Fitting a minibinder to a response regulatory domain

How does a small helical protein cover a surface that mixes oily side chains with exposed backbone and acidic groups? Burying the oily parts is generally favorable, but polar groups that lose their water need new partners. Our target is the response regulatory domain of protein-glutamate methylesterase/protein-glutamine glutaminase 2 from Albidiferax ferrireducens.

The target sequence is: MVVDDSAVVRQVVAGLLADDPAIEVIAAVADPILAIARMKVQWPDVFVLDIEMPRMDGITFLKKIMAERPTPVVICSTLTEKGAQTSMAALSAGAVAIITKPKLGLKQFLVDASDD

The 93-residue binder starts as: GAYDLDDKADKELARAGLKVADIILKYMADQIKNEDSEDSKEAVRAYRNFKKAYEALLASDEGFEEDFREIQKNTVEFYNAMRRRLQRLLRAQ

Predicted complex (target, then binder):
């Protein structure tokens, strides 16, 4: 499951993963509320989780996953100092890896804001 | 916690998560691999070190925890190199 508030990030990540026949992207959702609803229908084998979402702290969501049903989480974060600090906390909370958002340039950020 | 790297079931789940991480990190490294800057070279090196540890982890259960820690270390190094790259590009504008 991919959880990220950026449509471009969701599309890029889902497209990359879909090229591998061993991987099925069961959902790509914009926020944790939608993720929780989808998890009740089908719990994923792996999350790709944006740690810096507007409605729920991604650390809080990661901890909720680990408390209910420990599942591998790949953390996706912005290239800010706060993003770096939050990503280290996520590794300590049990995430298996951190990555940068594939569209993390100033130009790409402005394009995403324009499309909203 | 409930996620125990010594458990066979948890090792298999960790491998699934690392496969996802590898696919994404490879894409990102490929986007910058031809750049001639120190931060881009550092990021590509971090991915290569990640991949080496990941392949070792897939080849054997021996040293799984050490390989897993090395993997995490290199994802952090990749992240930090990419952060430095972005900061450089923003200053150049």
């Amino acid at each position: 499951m991919v959880v990220d508030d950026s449509a471009v990030v969701r599309q890029v990540v889902a497209g990359l993963l879909a090229d591998d026949p061993a991987i099925e992207v069961i959902a790509a959702v914009a926020d944790p509320i939608l993720a929780i609803a989808r998890m009740k229908v089908q719990w994923p084998d792996v999350f790709v989780l944006d740690i810096e979402m507007p409605r729920m702290d991604g650390i809080t969501f990661l901890k909720k996953i680990m408390a209910e049903r420990p599942t591998p989480v790949v953390i996706c974060s912005t290239l800010t100092e706060k993003g770096a600090q939050t990503s280290m906390a996520a590794l300590s909370a049990g995430a298996v890896a951190i990555i940068t958002k594939p569209k993390l340039g100033l130009k790409q950020f402005l394009v995403d804001a324009s499309d909203d | 916690g409930a996620y125990d790297l010594d458990d066979k079931a948890d090792k298999e789940l960790a491998r699934a998560g690392l496969k996802v991480a590898d696919i994404i990190l490879k894409y990102m490294a490929d986007q910058i691999k031809n750049e001639d800057s120190e931060d881009s070279k550092e990021a590509v090196r971090a991915y290569r070190n990640f991949k080496k540890a990941y392949e070792a982890l897939l080849a054997s259960d021996e040293g799984f925890e050490e390989d897993f820690r090395e993997i995490q270390k290199n994802t952090v190094e990749f992240y930090n190199a990419m952060r430095r790259r972005l900061q450089r590009l923003l200053r150049a504008q």

All structures and binding changes here come from computation, not observation. Each trial modifies the working design, the best so far, and is compared with it. I spell out binder residues and give target residues three-letter names.

Trial 1 changes lysine 19 to tyrosine and isoleucine 23 to lysine in helix 1. The original lysine pairs with Asp20, and the isoleucine touches Leu16, Leu17 and Asp20. Predicted binding hardly moves, so neither stays. Lysine 23 takes over the salt bridge and tyrosine hydrogen-bonds to Asp20, apparently an even trade.

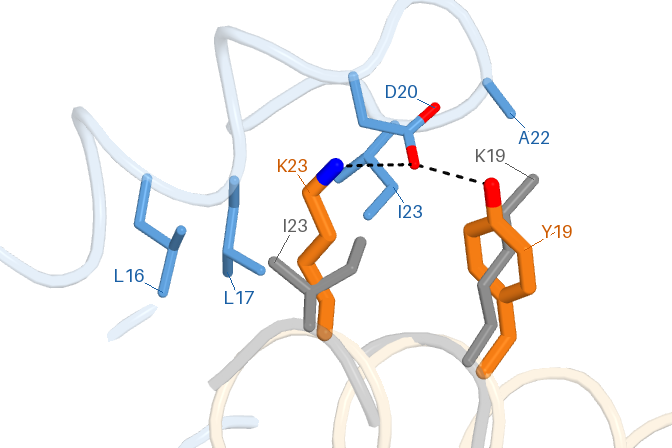
Lysine 19 to tyrosine and isoleucine 23 to lysine near Asp20, with old side chains gray, new ones orange and target residues blue. Only one of the repeated predictions is pictured each time, with dashes for its possible hydrogen bonds; the text follows the consensus of the predictions, so the two can differ.

Trial 2 changes alanine 2 to arginine and arginine 83 to lysine. The loop alanine grazes Met66 and Pro70, while arginine 83, in helix 3, lies against Leu79, Thr80 and Glu81. The pair is predicted to be tolerated, without gain, and is dropped. Arginine 2 finds no steady partner, and lysine's salt bridge to Glu81 may just offset lost packing.

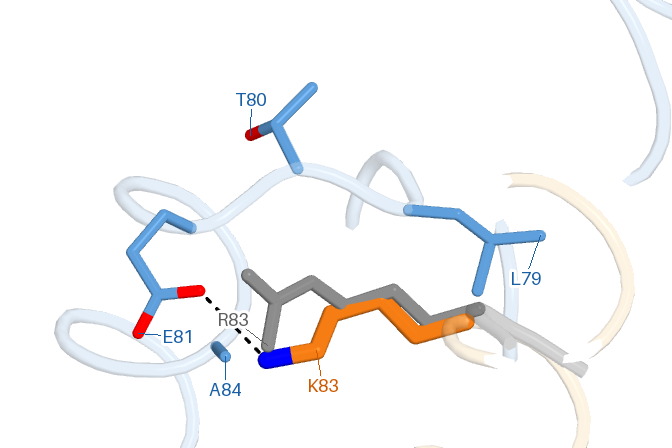
Arginine 83 to lysine, beside Leu79 and Glu81.

Trial 3 takes alanine 2 to proline and leucine 25 to serine, replacing a side chain resting on Ile99. This is a better predicted binder, and both carry forward. Proline meets Met66 and Gly94, and tyrosine 3 gains Thr71 and Pro72, while serine only brushes Ile99. A stiffer loop may be responsible, though neither substitution is tested alone.

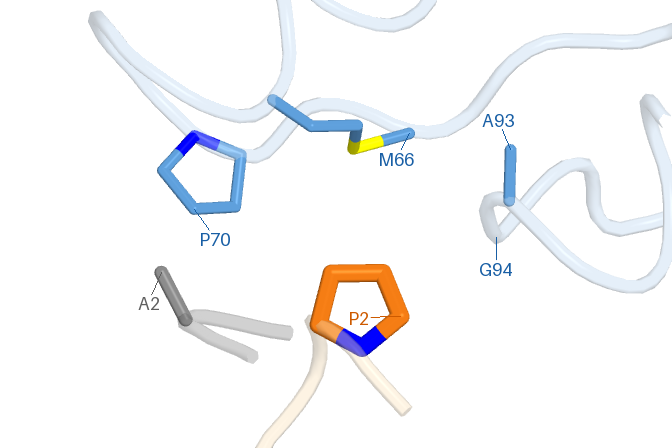
Alanine 2 to proline, near Met66 and Gly94.

Trial 4 changes alanine 16 to tyrosine and tyrosine 79 to leucine. The alanine grazes Val46; tyrosine 79 packs widely and hydrogen-bonds to the backbone of Thr78 and Ala84. The result is computed to be strongly unfavorable. Leucine keeps only Ile98, a loss that probably outweighs tyrosine 16's new bond to the Ala22 backbone.

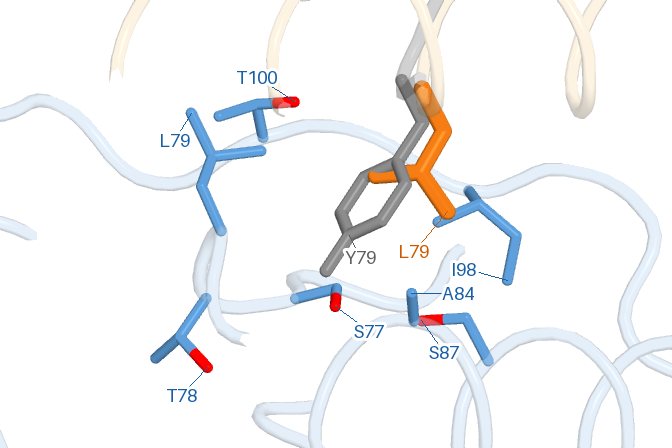
Tyrosine 79 to leucine, among Thr78, Ala84 and Ile98.

Trial 5 changes glycine 17 to methionine and tyrosine 27 to methionine. The glycine skims Val46, Pro72, Val74 and Val96, and the tyrosine touches Leu16 and Phe109. By the model, this variant is far less likely to bind. It cannot be placed reliably on the target, so contacts offer no explanation.

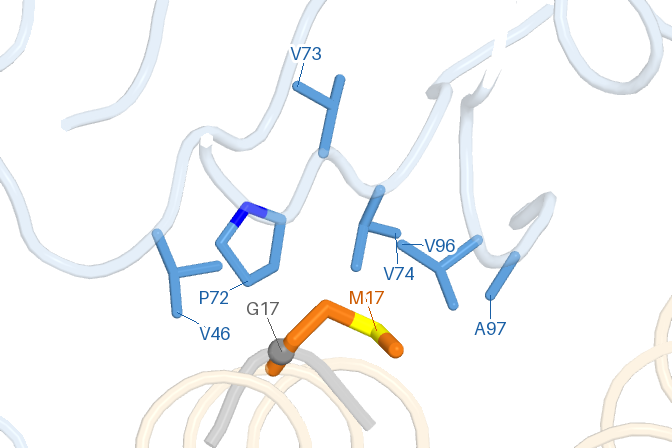
Glycine 17 to methionine, with Val46, Pro72 and Val96.

Trial 6 takes tyrosine 3 to phenylalanine and methionine 28 to leucine. The tyrosine lies along Pro70 to Pro72, bonding to the backbone of Thr71 and Gly94; the methionine touches Pro102 and Phe109. The pair is expected to help and joins the working design. Phenylalanine keeps that loop packing without the bonds, and leucine meets Thr100 and Pro102, suggesting a better nonpolar fit.

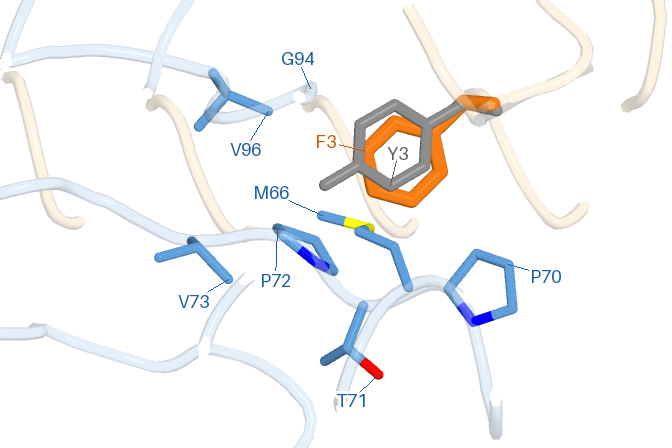
Tyrosine 3 to phenylalanine, beside Pro70, Thr71 and Pro72.

Trial 7 changes leucine 13 to lysine and leucine 86 to histidine. The first leucine touches Pro72, the second Leu79 and Leu110. This is predicted to be advantageous, and we keep both. The Pro72 and Leu79 contacts persist, and phenylalanine 3 gains Met66. Perhaps these positions suit side chains that pack while offering polar atoms to water.

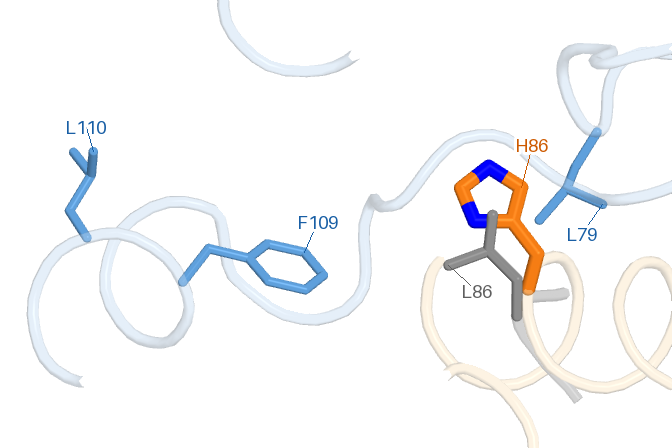
Leucine 86 to histidine, near Leu79 and Leu110.

Trial 8 changes proline 2 to glutamate, at Met66 and Gly94, and alanine 16 to leucine, beside Val46. We get a poorer predicted binder. Leucine reaches Asp45 and Val46, but glutamate makes only glancing contacts, so losing proline's packing may be the cost.

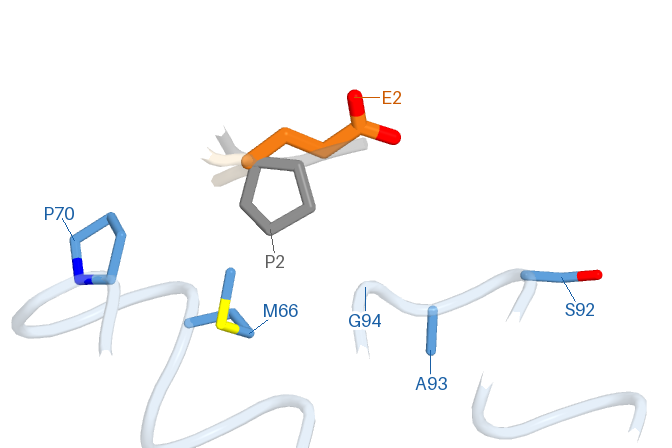
Proline 2 to glutamate, near Met66 and Gly94.

Trial 9 takes glycine 17 to tyrosine, facing the valines, and threonine 75 to tryptophan. The threonine touches Ala97 and bonds to the Ile98 backbone. The pair is predicted to be severely damaging. Tyrosine gains contacts, including a bond to the Val96 backbone, but tryptophan loses the Ile98 bond and the binder shifts. The rings probably need more room than exists.

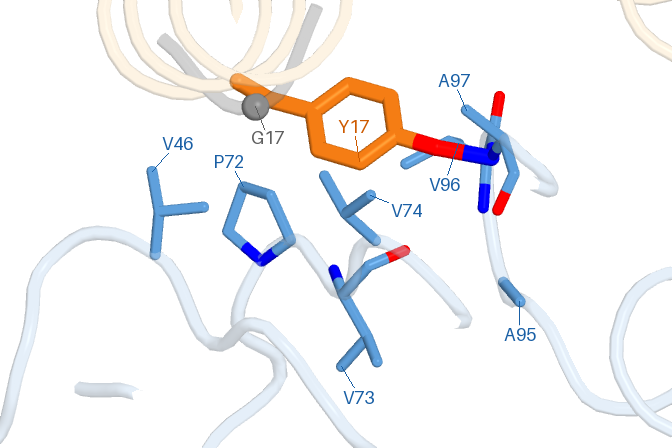
Glycine 17 to tyrosine, among Pro72, Val74 and Val96.

Trial 10 changes phenylalanine 3 to threonine and glycine 17 to phenylalanine. The original ring covers Met66 and Pro70 to Pro72. This is expected to hurt badly. Phenylalanine 17 presses against the valines that glycine skimmed, while positions 2 and 3 lose their hold. Added contact at 17 apparently cannot replace the loop's packing.

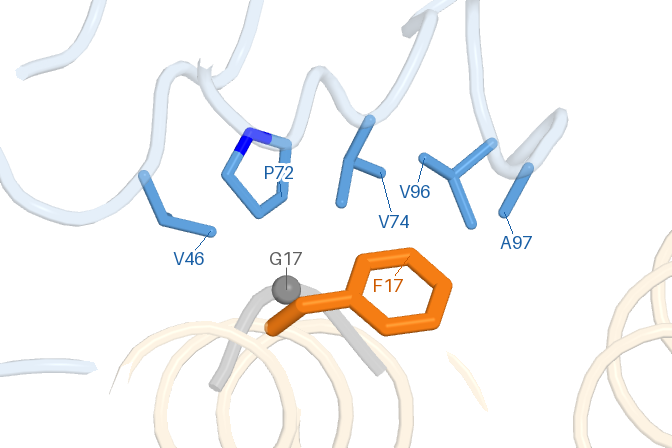
Glycine 17 to phenylalanine, among Val46, Val74 and Val96.

Trial 11 changes glycine 17 to alanine, at the same patch, and arginine 83 to leucine, where arginine now touches Leu79, Glu81 and Ala84. The combination is computed to be unfavorable. Leucine packs along Leu79 to Glu81. Alanine meets Val46, Pro72 and Val96, but valine 20 loses Val46 and Val74, as though one methyl group props the helix away.

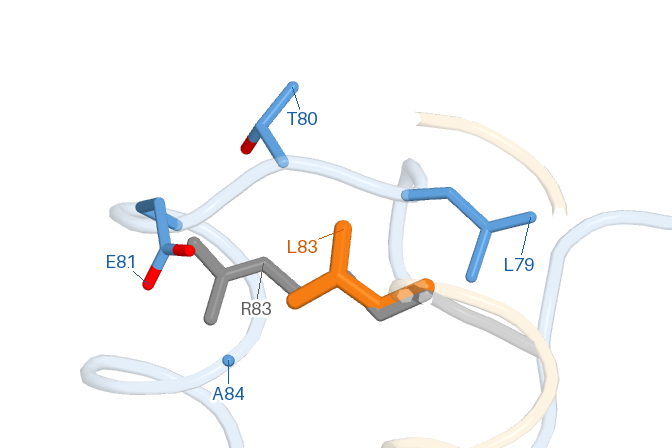
Arginine 83 to leucine, beside Leu79, Thr80 and Glu81.

Trial 12 takes lysine 13 to valine, at Pro72, and isoleucine 24 to tyrosine, at Val48 and Ile99. This is a much poorer predicted binder. Valine keeps Pro72. Tyrosine leaves Val48 and bonds to the backbone of Thr100, which leucine 28 and methionine 82 stop touching. The ring plausibly displaces its neighbors.

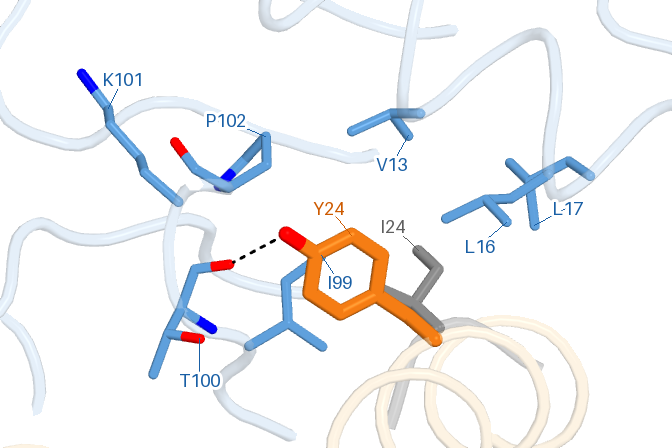
Isoleucine 24 to tyrosine, near Ile99 and Thr100.

Trial 13 changes isoleucine 32 to tryptophan and arginine 83 to serine. The isoleucine has no steady target partner; the arginine lies across Leu79, Glu81 and Ala84. Binding becomes far less likely, by the model. Tryptophan reaches Lys103 and serine bonds to the Thr80 backbone, but arginine's packing and tyrosine 79's bond to Ala84 disappear, perhaps loosening helix 3.

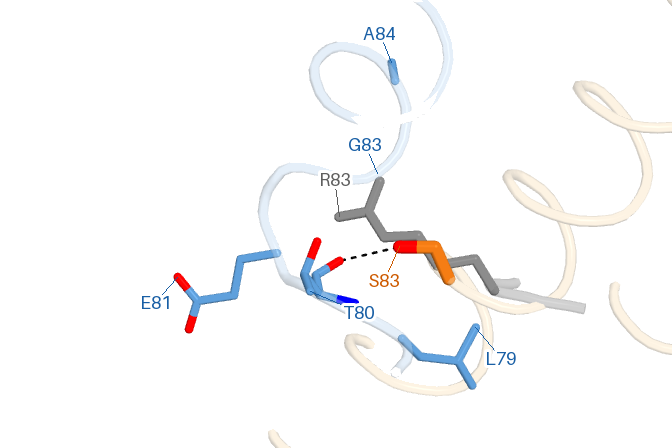
Arginine 83 to serine, near Thr80 and Ala84.

Trial 14 changes phenylalanine 3 to proline and glutamine 72 to alanine. The ring covers the Met66 and Pro70 patch, and the glutamine bonds to the Ala95 backbone. The predicted damage is large. Proline merely grazes Gly94 and alanine holds nothing, so either loss could be responsible.

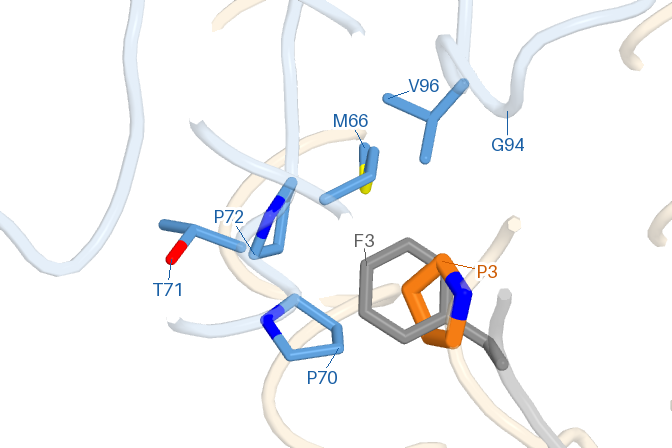
Phenylalanine 3 to proline, near Met66, Pro70 and Gly94.

Trial 15 makes one substitution, asparagine 80 to arginine, where asparagine brushes Met88. It is computed to be neutral and is not kept. Arginine also just brushes Met88, suggesting a peripheral position.

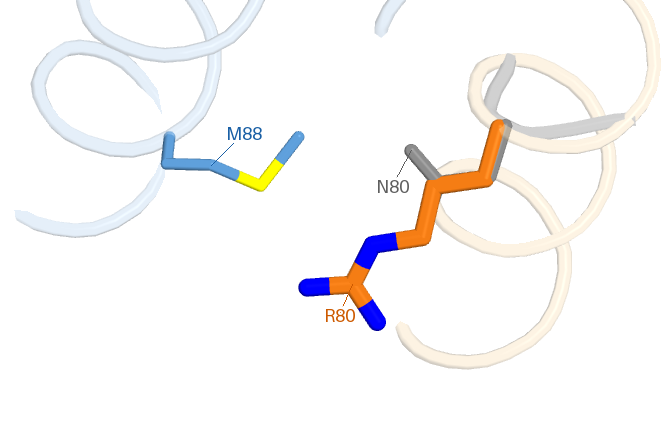
Asparagine 80 to arginine, beside Met88.

Trial 16 takes arginine 83 to leucine alone, again at Leu79, Glu81 and Ala84. Predicted binding is about the same, so arginine stays. Leucine covers Leu79 to Glu81, apparently replacing arginine's hydrocarbon stem. That points to alanine 17 as the liability in trial 11.

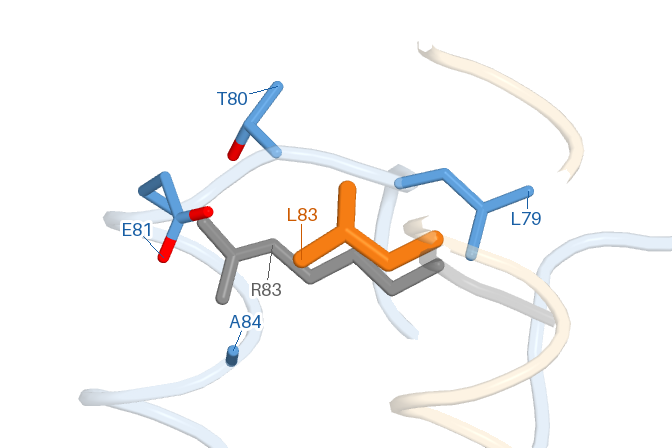
Arginine 83 to leucine, with Leu79, Glu81 and Ala84.

Trial 17 changes alanine 14 to isoleucine, at a helix 1 position without steady target contact. The substitution is computed to be favorable, and we keep it. Isoleucine has no steady partner either, although threonine 75 gains Leu91 and arginine 83 gains Thr80. The effect may be indirect; its own contacts do not explain it.

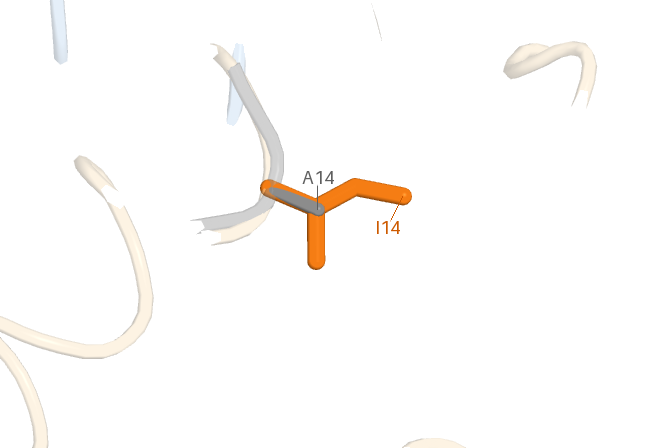
Alanine 14 to isoleucine, with no target residue close enough to draw.

This working design is the best overall, and a far better predicted binder than the start. It carries proline 2, phenylalanine 3, lysine 13, isoleucine 14, serine 25, leucine 28 and histidine 86.

Its sequence is: GPFDLDDKADKEKIRAGLKVADIISKYLADQIKNEDSEDSKEAVRAYRNFKKAYEALLASDEGFEEDFREIQKNTVEFYNAMRRRHQRLLRAQ

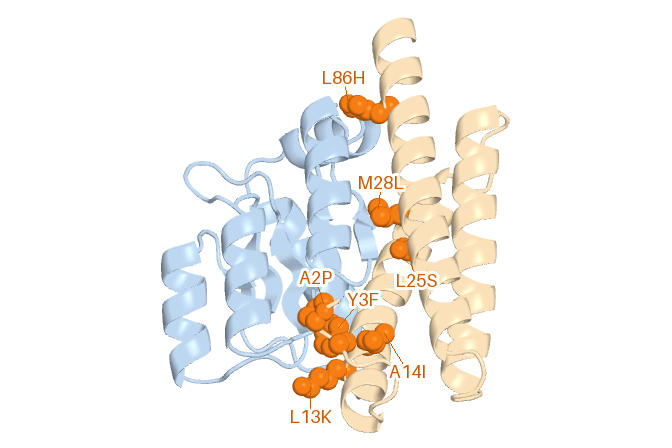
The final complex, with the target pale blue, the binder pale orange and side chains that differ from the start as orange spheres.

So what does this target want? In the binder's opening loop, the predictions favor proline 2 and an aromatic ring at 3, against Met66 and Pro70 to Pro72. Along helix 1, they favor glycine 17 facing the target's valines, aliphatic side chains at 20, 24 and 28, and tyrosine 27 on Leu16, with isoleucine 14 away from direct contact.

On helix 3, they favor side chains that hydrogen-bond to target backbone, namely glutamine 72, threonine 75 and tyrosine 79. Position 83 seems to need enough hydrocarbon to cover Leu79, with charge optional. Although most of the evidence comes from paired substitutions, the predictions argue against any side chain at 17, bulky rings at 24 or 75, and giving up the loop's packing or helix 3's hydrogen bonds for new contacts elsewhere.